# Designing a nanobody against a sigma-70 region 2 protein

A tyrosine sits in the middle of the binding site, on a helix that also carries a methionine, an aspartate and a lysine. The target is an RNA polymerase sigma-70 region 2 domain-containing protein from Bacillota, possibly just one domain of it, and the binder is a 124-residue nanobody.

Target sequence: MFDSLLDKARAGDKASKEEIINRLQPLIISSIRRYYNKPKEYEDLIQDGNLIILECIEDYEPSKGVHFLGYVKTMLRYLYLDKHKTKIHHSLNEVVGDGEVE

Starting nanobody: QVQLVETGGGLVQPGGSLRLSCTASGFTFSLRPMNWVRQAPGKGLEWLSLIGLSNGVTSYADSVKGRFTISRDNAKNTLYLQMNSLQPDDTAVYFCARLGAVYGGPSDGIYDHWGQGTQVTVSS

A model of the two together, with the target as the first chain:
Amino acid sequence: MFDSLLDKARAGDKASKEEIINRLQPLIISSIRRYYNKPKEYEDLIQDGNLIILECIEDYEPSKGVHFLGYVKTMLRYLYLDKHKTKIHHSLNEVVGDGEVE
Amino acid sequence: QVQLVETGGGLVQPGGSLRLSCTASGFTFSLRPMNWVRQAPGKGLEWLSLIGLSNGVTSYADSVKGRFTISRDNAKNTLYLQMNSLQPDDTAVYFCARLGAVYGGPSDGIYDHWGQGTQVTVSS
């Protein structure tokens, strides 16, 4: 579903980047709820997530064997754990509580 | 073209100090957690420290806690390791390593890019 849209976005198309960000809003919100659930700060946290998605589009390395949505999910986790000043685990086996990697 | 280049290694006497640097390029450094890892002669890899996206999120292996300090300067794309109270057991090649973004994969691939390493030798 995303493959064609992602290809255009990685080639620099701004409309495709905006569409990816719009489609990924539920993932941003669920990541905030999981890792940094402070409702009064959601507007700023969502904008932080939007910026992460833009960087993911630029930095994504398909050759690493990670699907784009999984890559984005992990990068959002790093962002919100860091903002909450929560320990970032150096392996999958150290994932905190319900924040499991799929 | 992700590059990680470690510098600052060398020969130091027991009890001495060194500061290692790792210069990053080819990716958005400020958005990736980073690690220091070492390999002593004839030994496997030993994780030493992790830093999150800022200096406010750090963790350390018990073997170096209290002696080593990880930090980063995102404006300079540089990761640091301040090493104090060095002992002969700290002799190793030290690597900086970028924490991977593995989705559901095995833990053995937790670092997706590495530097070439810098040699630290602690000897009289």

Every structure and binding effect described here is predicted by computation, not measured. Numbering is sequential along each chain and follows no antibody scheme. All mutations are in the nanobody, and each trial modifies the parent, meaning the best design so far.

1. S54 in CDR2 hydrogen-bonds to target D82, and H113 in CDR3 to target E61 and K64. How does S54K/H113Y affect the bound state? It is predicted to be greatly destabilised, and no reliable pose emerges. Lysine complements aspartate in charge but may be too long to reproduce serine's close hydrogen bond. Replacing the histidine could also be costly.

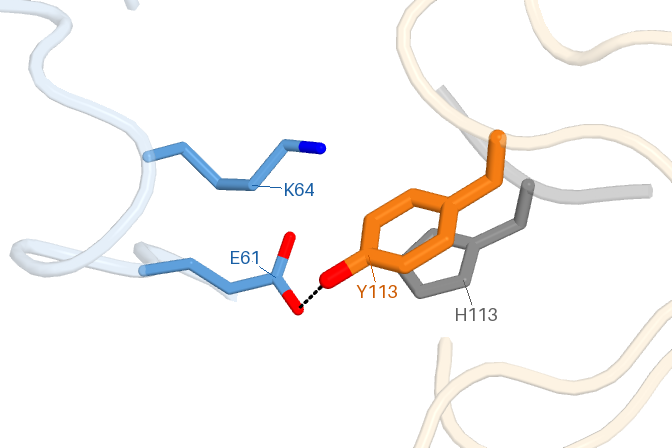
H113Y beside target E61 and K64, with the old side chain gray, the new one orange and target residues blue. Dashes in these pictures mark polar contacts in a single prediction; the text goes by what most predictions agree on, which may be fewer bonds.

2. G52 grazes target D82 and I88, R98 forms a salt bridge with target E61, and A101 rests against target Y71 and T74. Would the G52Y/R98Y/A101Q variant lose grip? Yes, its predicted grip loosens sharply. It cannot be placed with confidence, so crowding at the two formerly small positions is only a possible cause.

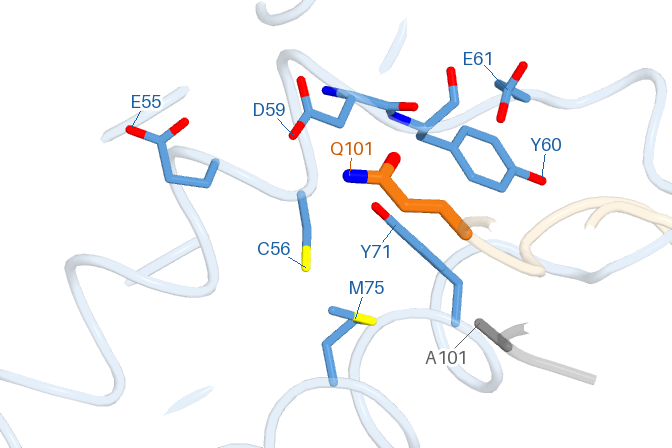
A101Q overlaid on the parent's pose, near target D59, E61, Y71 and M75.

3. L50 lies against target I88 and H90, while Y103 brushes target V66 and G70. Does L50Y/Y103W outperform the parent in binding? No, it is predicted to underperform. Its pose is uncertain. Both side chains grow, and either may exceed the room available.

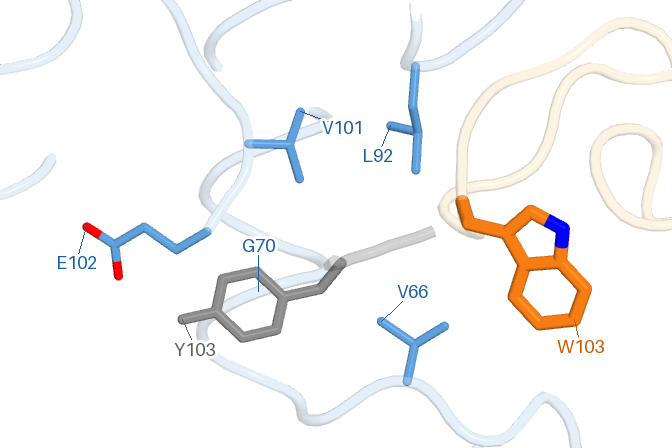
Y103W overlaid on the parent's pose, near target V66 and G70.

4. L53 nestles against target Y78, L79 and D82, with a backbone hydrogen bond to the last, whereas G105 has no lasting contact. Does L53I/G105V make a better binder? No, a far worse one in the prediction, with no dependable pose. Both new side chains branch next to the backbone, which could spoil the fit of CDR2 or restrict the bending of CDR3.

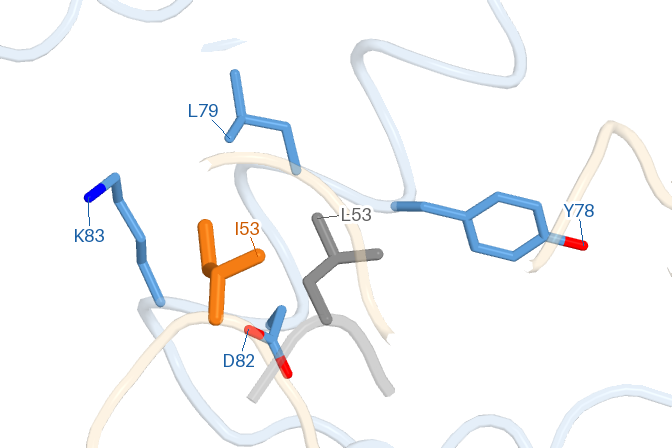
L53I with target Y78, L79, D82 and K83.

5. L50 touches target I88 and H90, and the backbone of G100 hydrogen-bonds to target Y78. Does L50H/G100S render the binder less effective? Yes, binding is predicted to weaken. There is no trustworthy pose to explain why, though a polar ring may be a poor substitute for leucine's flexible hydrocarbon.

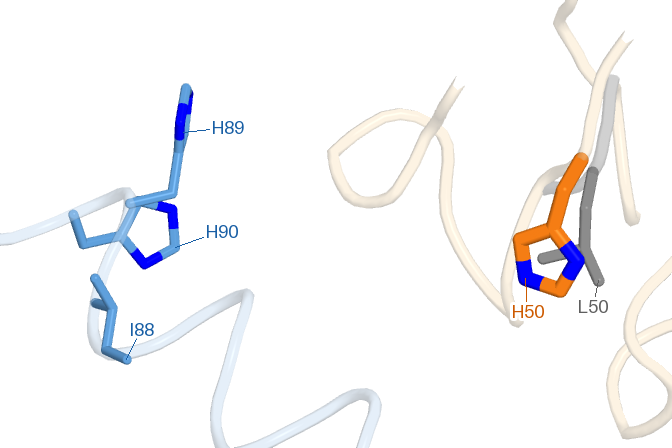
L50H with target I88, H89 and H90.

6. V57 sits against target D82, K85 and I88, while G104 has no steady partner. What does V57S/G104V do to the bound state? The modelled complex is strongly destabilised, and its geometry is unresolved. Serine offers less nonpolar surface and valine allows less backbone freedom than glycine, so either change might be responsible.

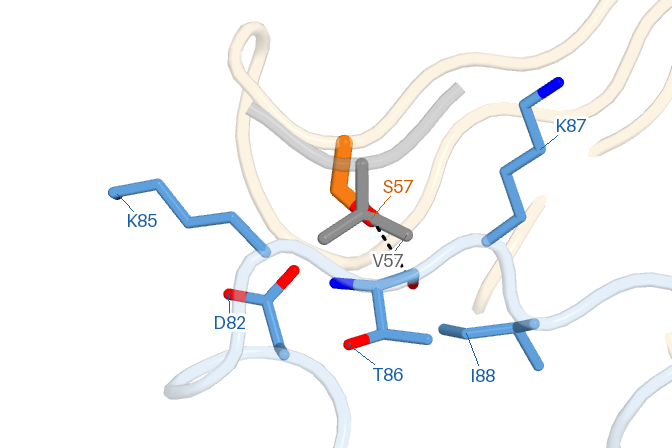
V57S with target D82, K85 and I88.

7. G100 bonds through its backbone to target Y78, V102 skims target V66 and T74, and G105 makes no regular contact. Would G100A/V102Y/G105D lose grip? No, its predicted grip tightens, and it becomes the parent. The pose shifts: A100 meets target Y71, and Y102 lies against target R77 and Y78, hydrogen-bonding to the arginine, while D105 stays free. Binder R32 gains a hydrogen bond to target Y71 and binder L50 reaches target Y78, but binder T28 loses its hydrogen bonds. The new packing on the two target tyrosines may explain the gain, though no single mutation can be credited.

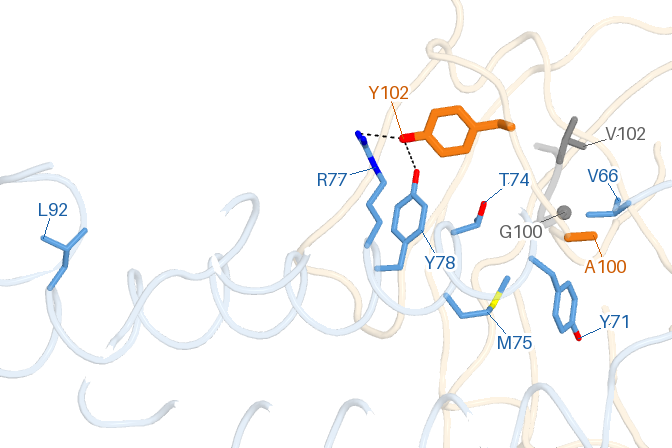
G100A and V102Y with target Y71, T74, R77 and Y78.

8. R32 in CDR1 contacts target Y71 and M75, and G56 in CDR2 only just reaches target K85. Is it correct that R32H/G56L outperforms the parent? Yes, it is predicted to bind better, and both mutations are kept. H32 hydrogen-bonds to target D59, and L56 covers target K85 and T86, although binder R98 loses its salt bridge. A compact polar partner for the aspartate and added nonpolar contact may both help.

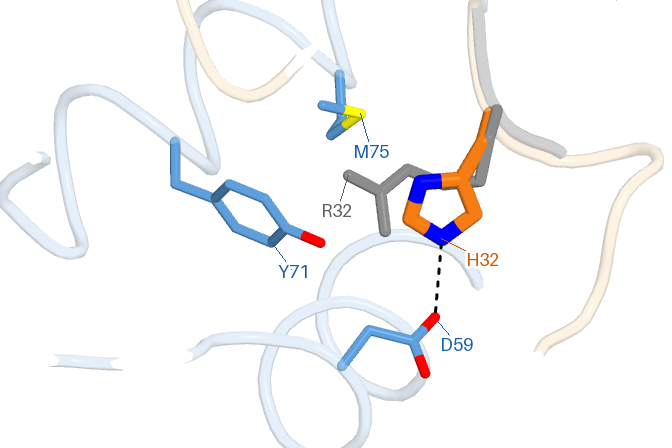
R32H with target D59, Y71 and M75.

9. L31 leans on target I52 and E55, and A100 on target Y71. Does L31N/A100V improve the binder? No, it is predicted to be much worse. N31 keeps only the contact with target I52, V100 adds target V66, and binder D112 comes close to the like-charged target E61. Lost hydrophobic packing and charge repulsion may outweigh the added contact.

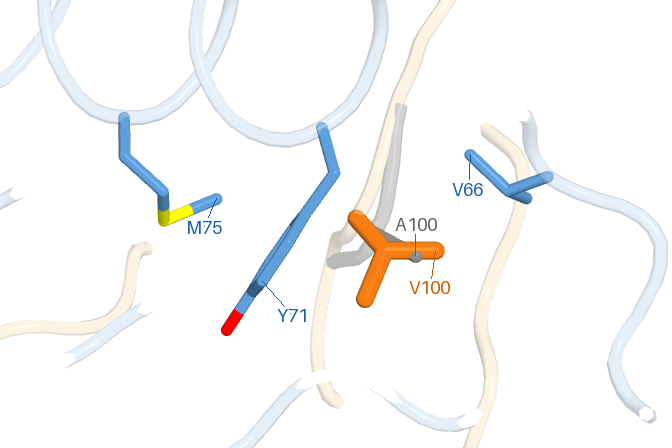
A100V with target V66, Y71 and M75.

10. L50 now rests on target Y78, while D112 touches target K64 and shares a backbone hydrogen bond with it. Does L50F/D112I make binding less effective? Yes, far less, according to the prediction, and no convincing pose is found. A ring at position 50 again accompanies a loss, suggesting a poor fit, but removing an acid beside the target lysine could matter too.

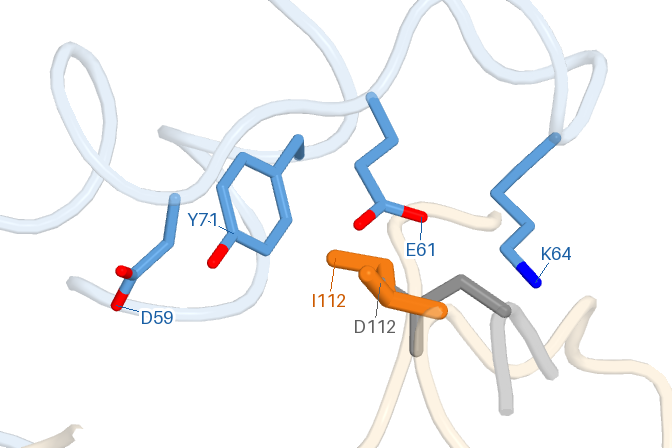
D112I with target D59, E61, K64 and Y71.

11. L56 contacts target K85 and T86, V57 contacts target Y78, L81 and K85, and A100 contacts target Y71. How does the bound state respond to L56S/V57I/A100F? It is predicted to be heavily destabilised. S56 hydrogen-bonds to target T86, I57 keeps the same neighbours, and F100 extends to target Y60, E61, K64 and V66. The pose shifts, however, and binder L99 and H113 each lose packing. The large ring may gain its contacts by displacing the rest of the interface.

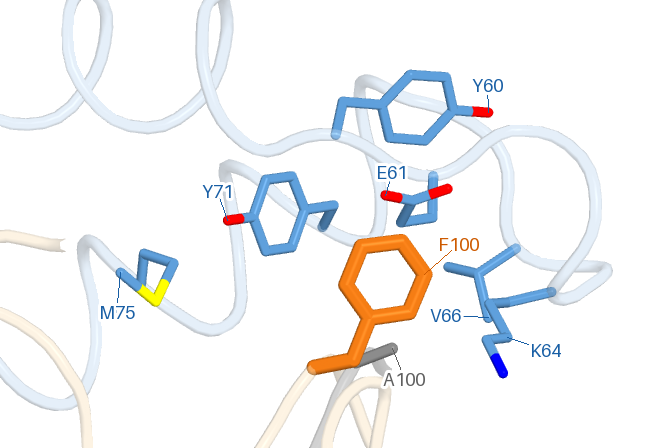
A100F with target Y60, E61, K64, V66 and Y71.

12. L99 lies on target T74 and Y78, Y102 on target R77 and Y78, and D112 on target K64. Would L99F/Y102R/D112S lose grip? Yes, its grip is expected to loosen. F99 retains leucine's partners, but R102 and S112 make only glancing contact. The thinner CDR3 interface is a plausible cause, perhaps compounded by placing a positive charge near target R77.

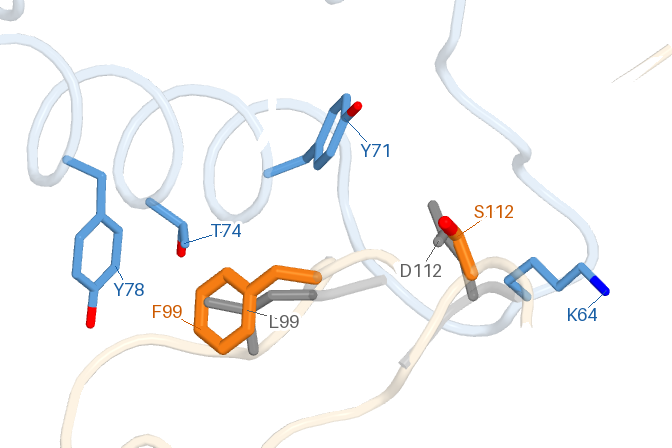
L99F and D112S with target K64, Y71, T74 and Y78.

13. R98 now only grazes target D59, E61 and Y71, while L99 presses on target T74 and Y78. Does R98K/L99T outperform the parent? No, its computed binding falls far short. K98 gains a hydrogen bond to target Y71, but T99 scarcely reaches the target. Binder A100 also loses its packing on target Y71, and binder Y102 its bond to target R77. Threonine may be too short to keep this stretch of CDR3 seated.

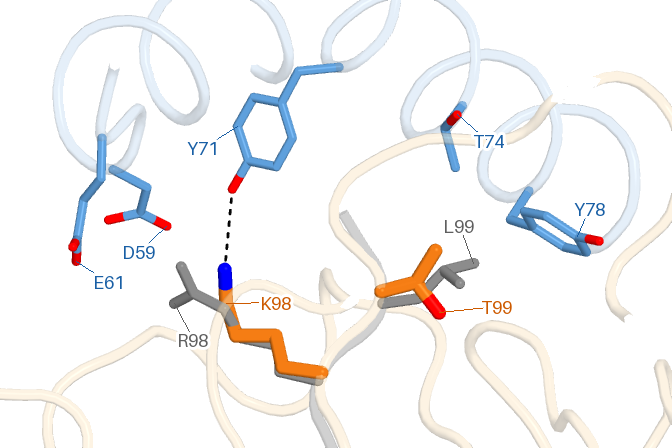
R98K and L99T with target Y71, T74 and Y78.

14. S54 hydrogen-bonds to target D82, and Y102 to target R77. Does S54R/Y102V make a better binder? No, the prediction is of a far worse one, with no settled pose. As in trial 1, a long cation replaces the serine and may disrupt its close pairing with the aspartate, though this trial alone cannot separate the two mutations.

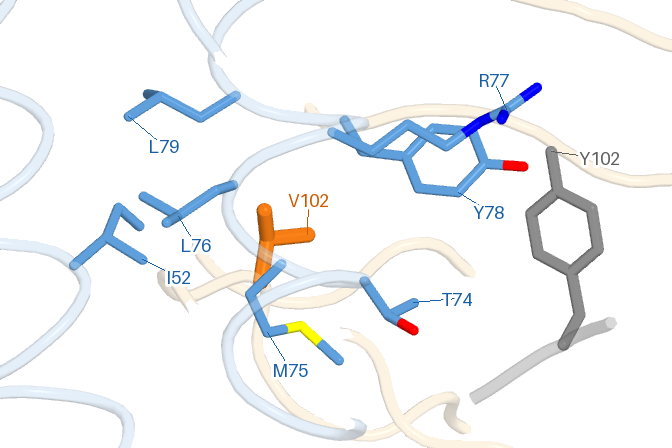
Y102V overlaid on the parent's pose, near target T74, R77 and Y78.

15. Y102 lies along target R77 and Y78, and G109 has no persistent contact. Does Y102V/G109A render the binder less effective? No, it is predicted to be more effective, and it becomes the parent. V102 makes a backbone hydrogen bond to target T74, and binder G104 gains one to target R77. A109 has no steady contact but may influence the loop's shape. Tyrosine thus appears dispensable at 102, which points to S54R as the likelier problem in trial 14.

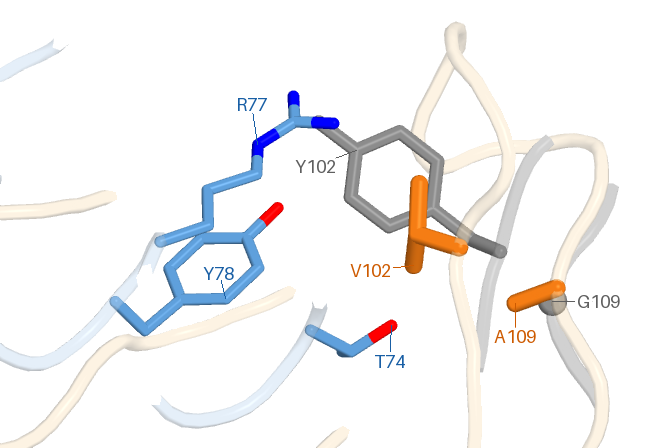
Y102V and G109A with target T74, R77 and Y78.

16. H32 hydrogen-bonds to target D59, and L56 spans target K85, T86 and H89. What is the impact of H32R/L56D on the bound state? The model finds it destabilised. R32 forms a salt bridge with target D59 and regains target Y71 and M75, but D56 holds only target K85, and binder D112 nears target E61. The new salt bridge may not repay the loss of leucine's broad contact.

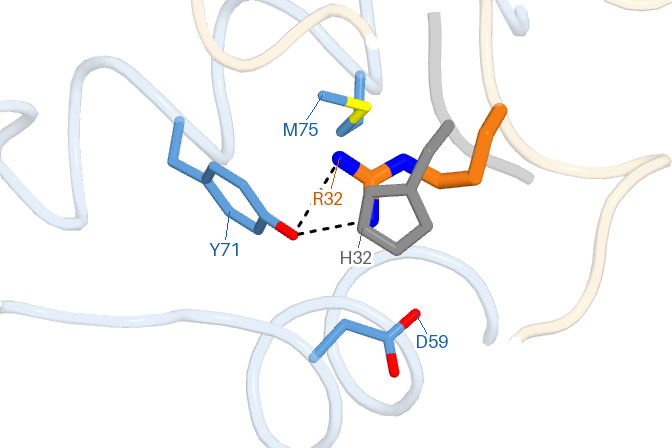
H32R with target D59, Y71 and M75.

17. T28 lightly touches target E55, and L50 sits against target Y78. Would T28Y/L50I lose grip? No, its predicted grip stays about the same, and the parent is retained. Y28 remains marginal and I50 keeps the contact with target Y78, suggesting that a similar aliphatic side chain can serve there.

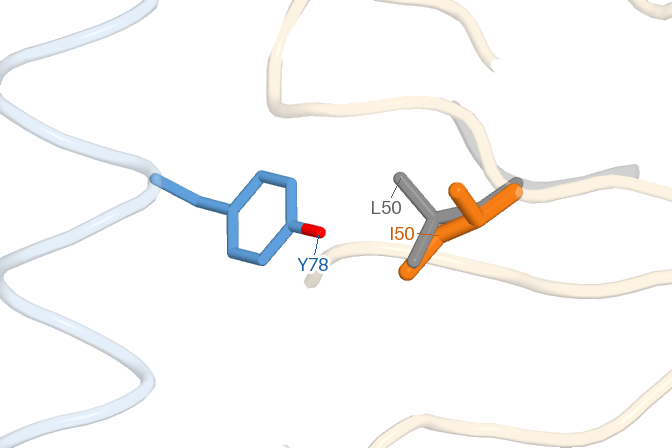
L50I with target Y78.

The best design comes from trial 15 and is predicted to bind far better than the start. It carries R32H/G56L/G100A/G105D/G109A, with position 102 back at its original valine.

Final nanobody: QVQLVETGGGLVQPGGSLRLSCTASGFTFSLHPMNWVRQAPGKGLEWLSLIGLSNLVTSYADSVKGRFTISRDNAKNTLYLQMNSLQPDDTAVYFCARLAAVYGDPSDAIYDHWGQGTQVTVSS

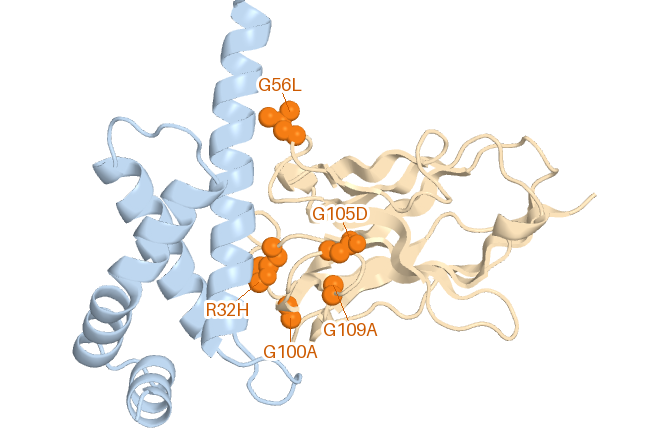
The final complex, with the target pale blue, the binder pale orange and side chains that differ from the start as orange spheres.

The predictions favor a binder that surrounds target Y78 with medium-sized nonpolar side chains, here P33, L50, V57 and L99. Binder leucines extend this surface, with L31 on target I52, L53 on target L79 and L56 along target K85, T86 and H89. A small alanine at 100 suits target Y71. The favored polar contacts pair binder H32 with target D59, S54 with target D82 and H113 with target E61, supported by backbone hydrogen bonds at binder positions 102, 104 and 112.

The predictions disfavor rings at 50, long cations at 54, anything larger than alanine at 100, short polar replacements at 31, 56, 57 or 99, and valine at 104 or 105. Every trial combines mutations, so these single-position preferences are inferences, firmest where several trials agree.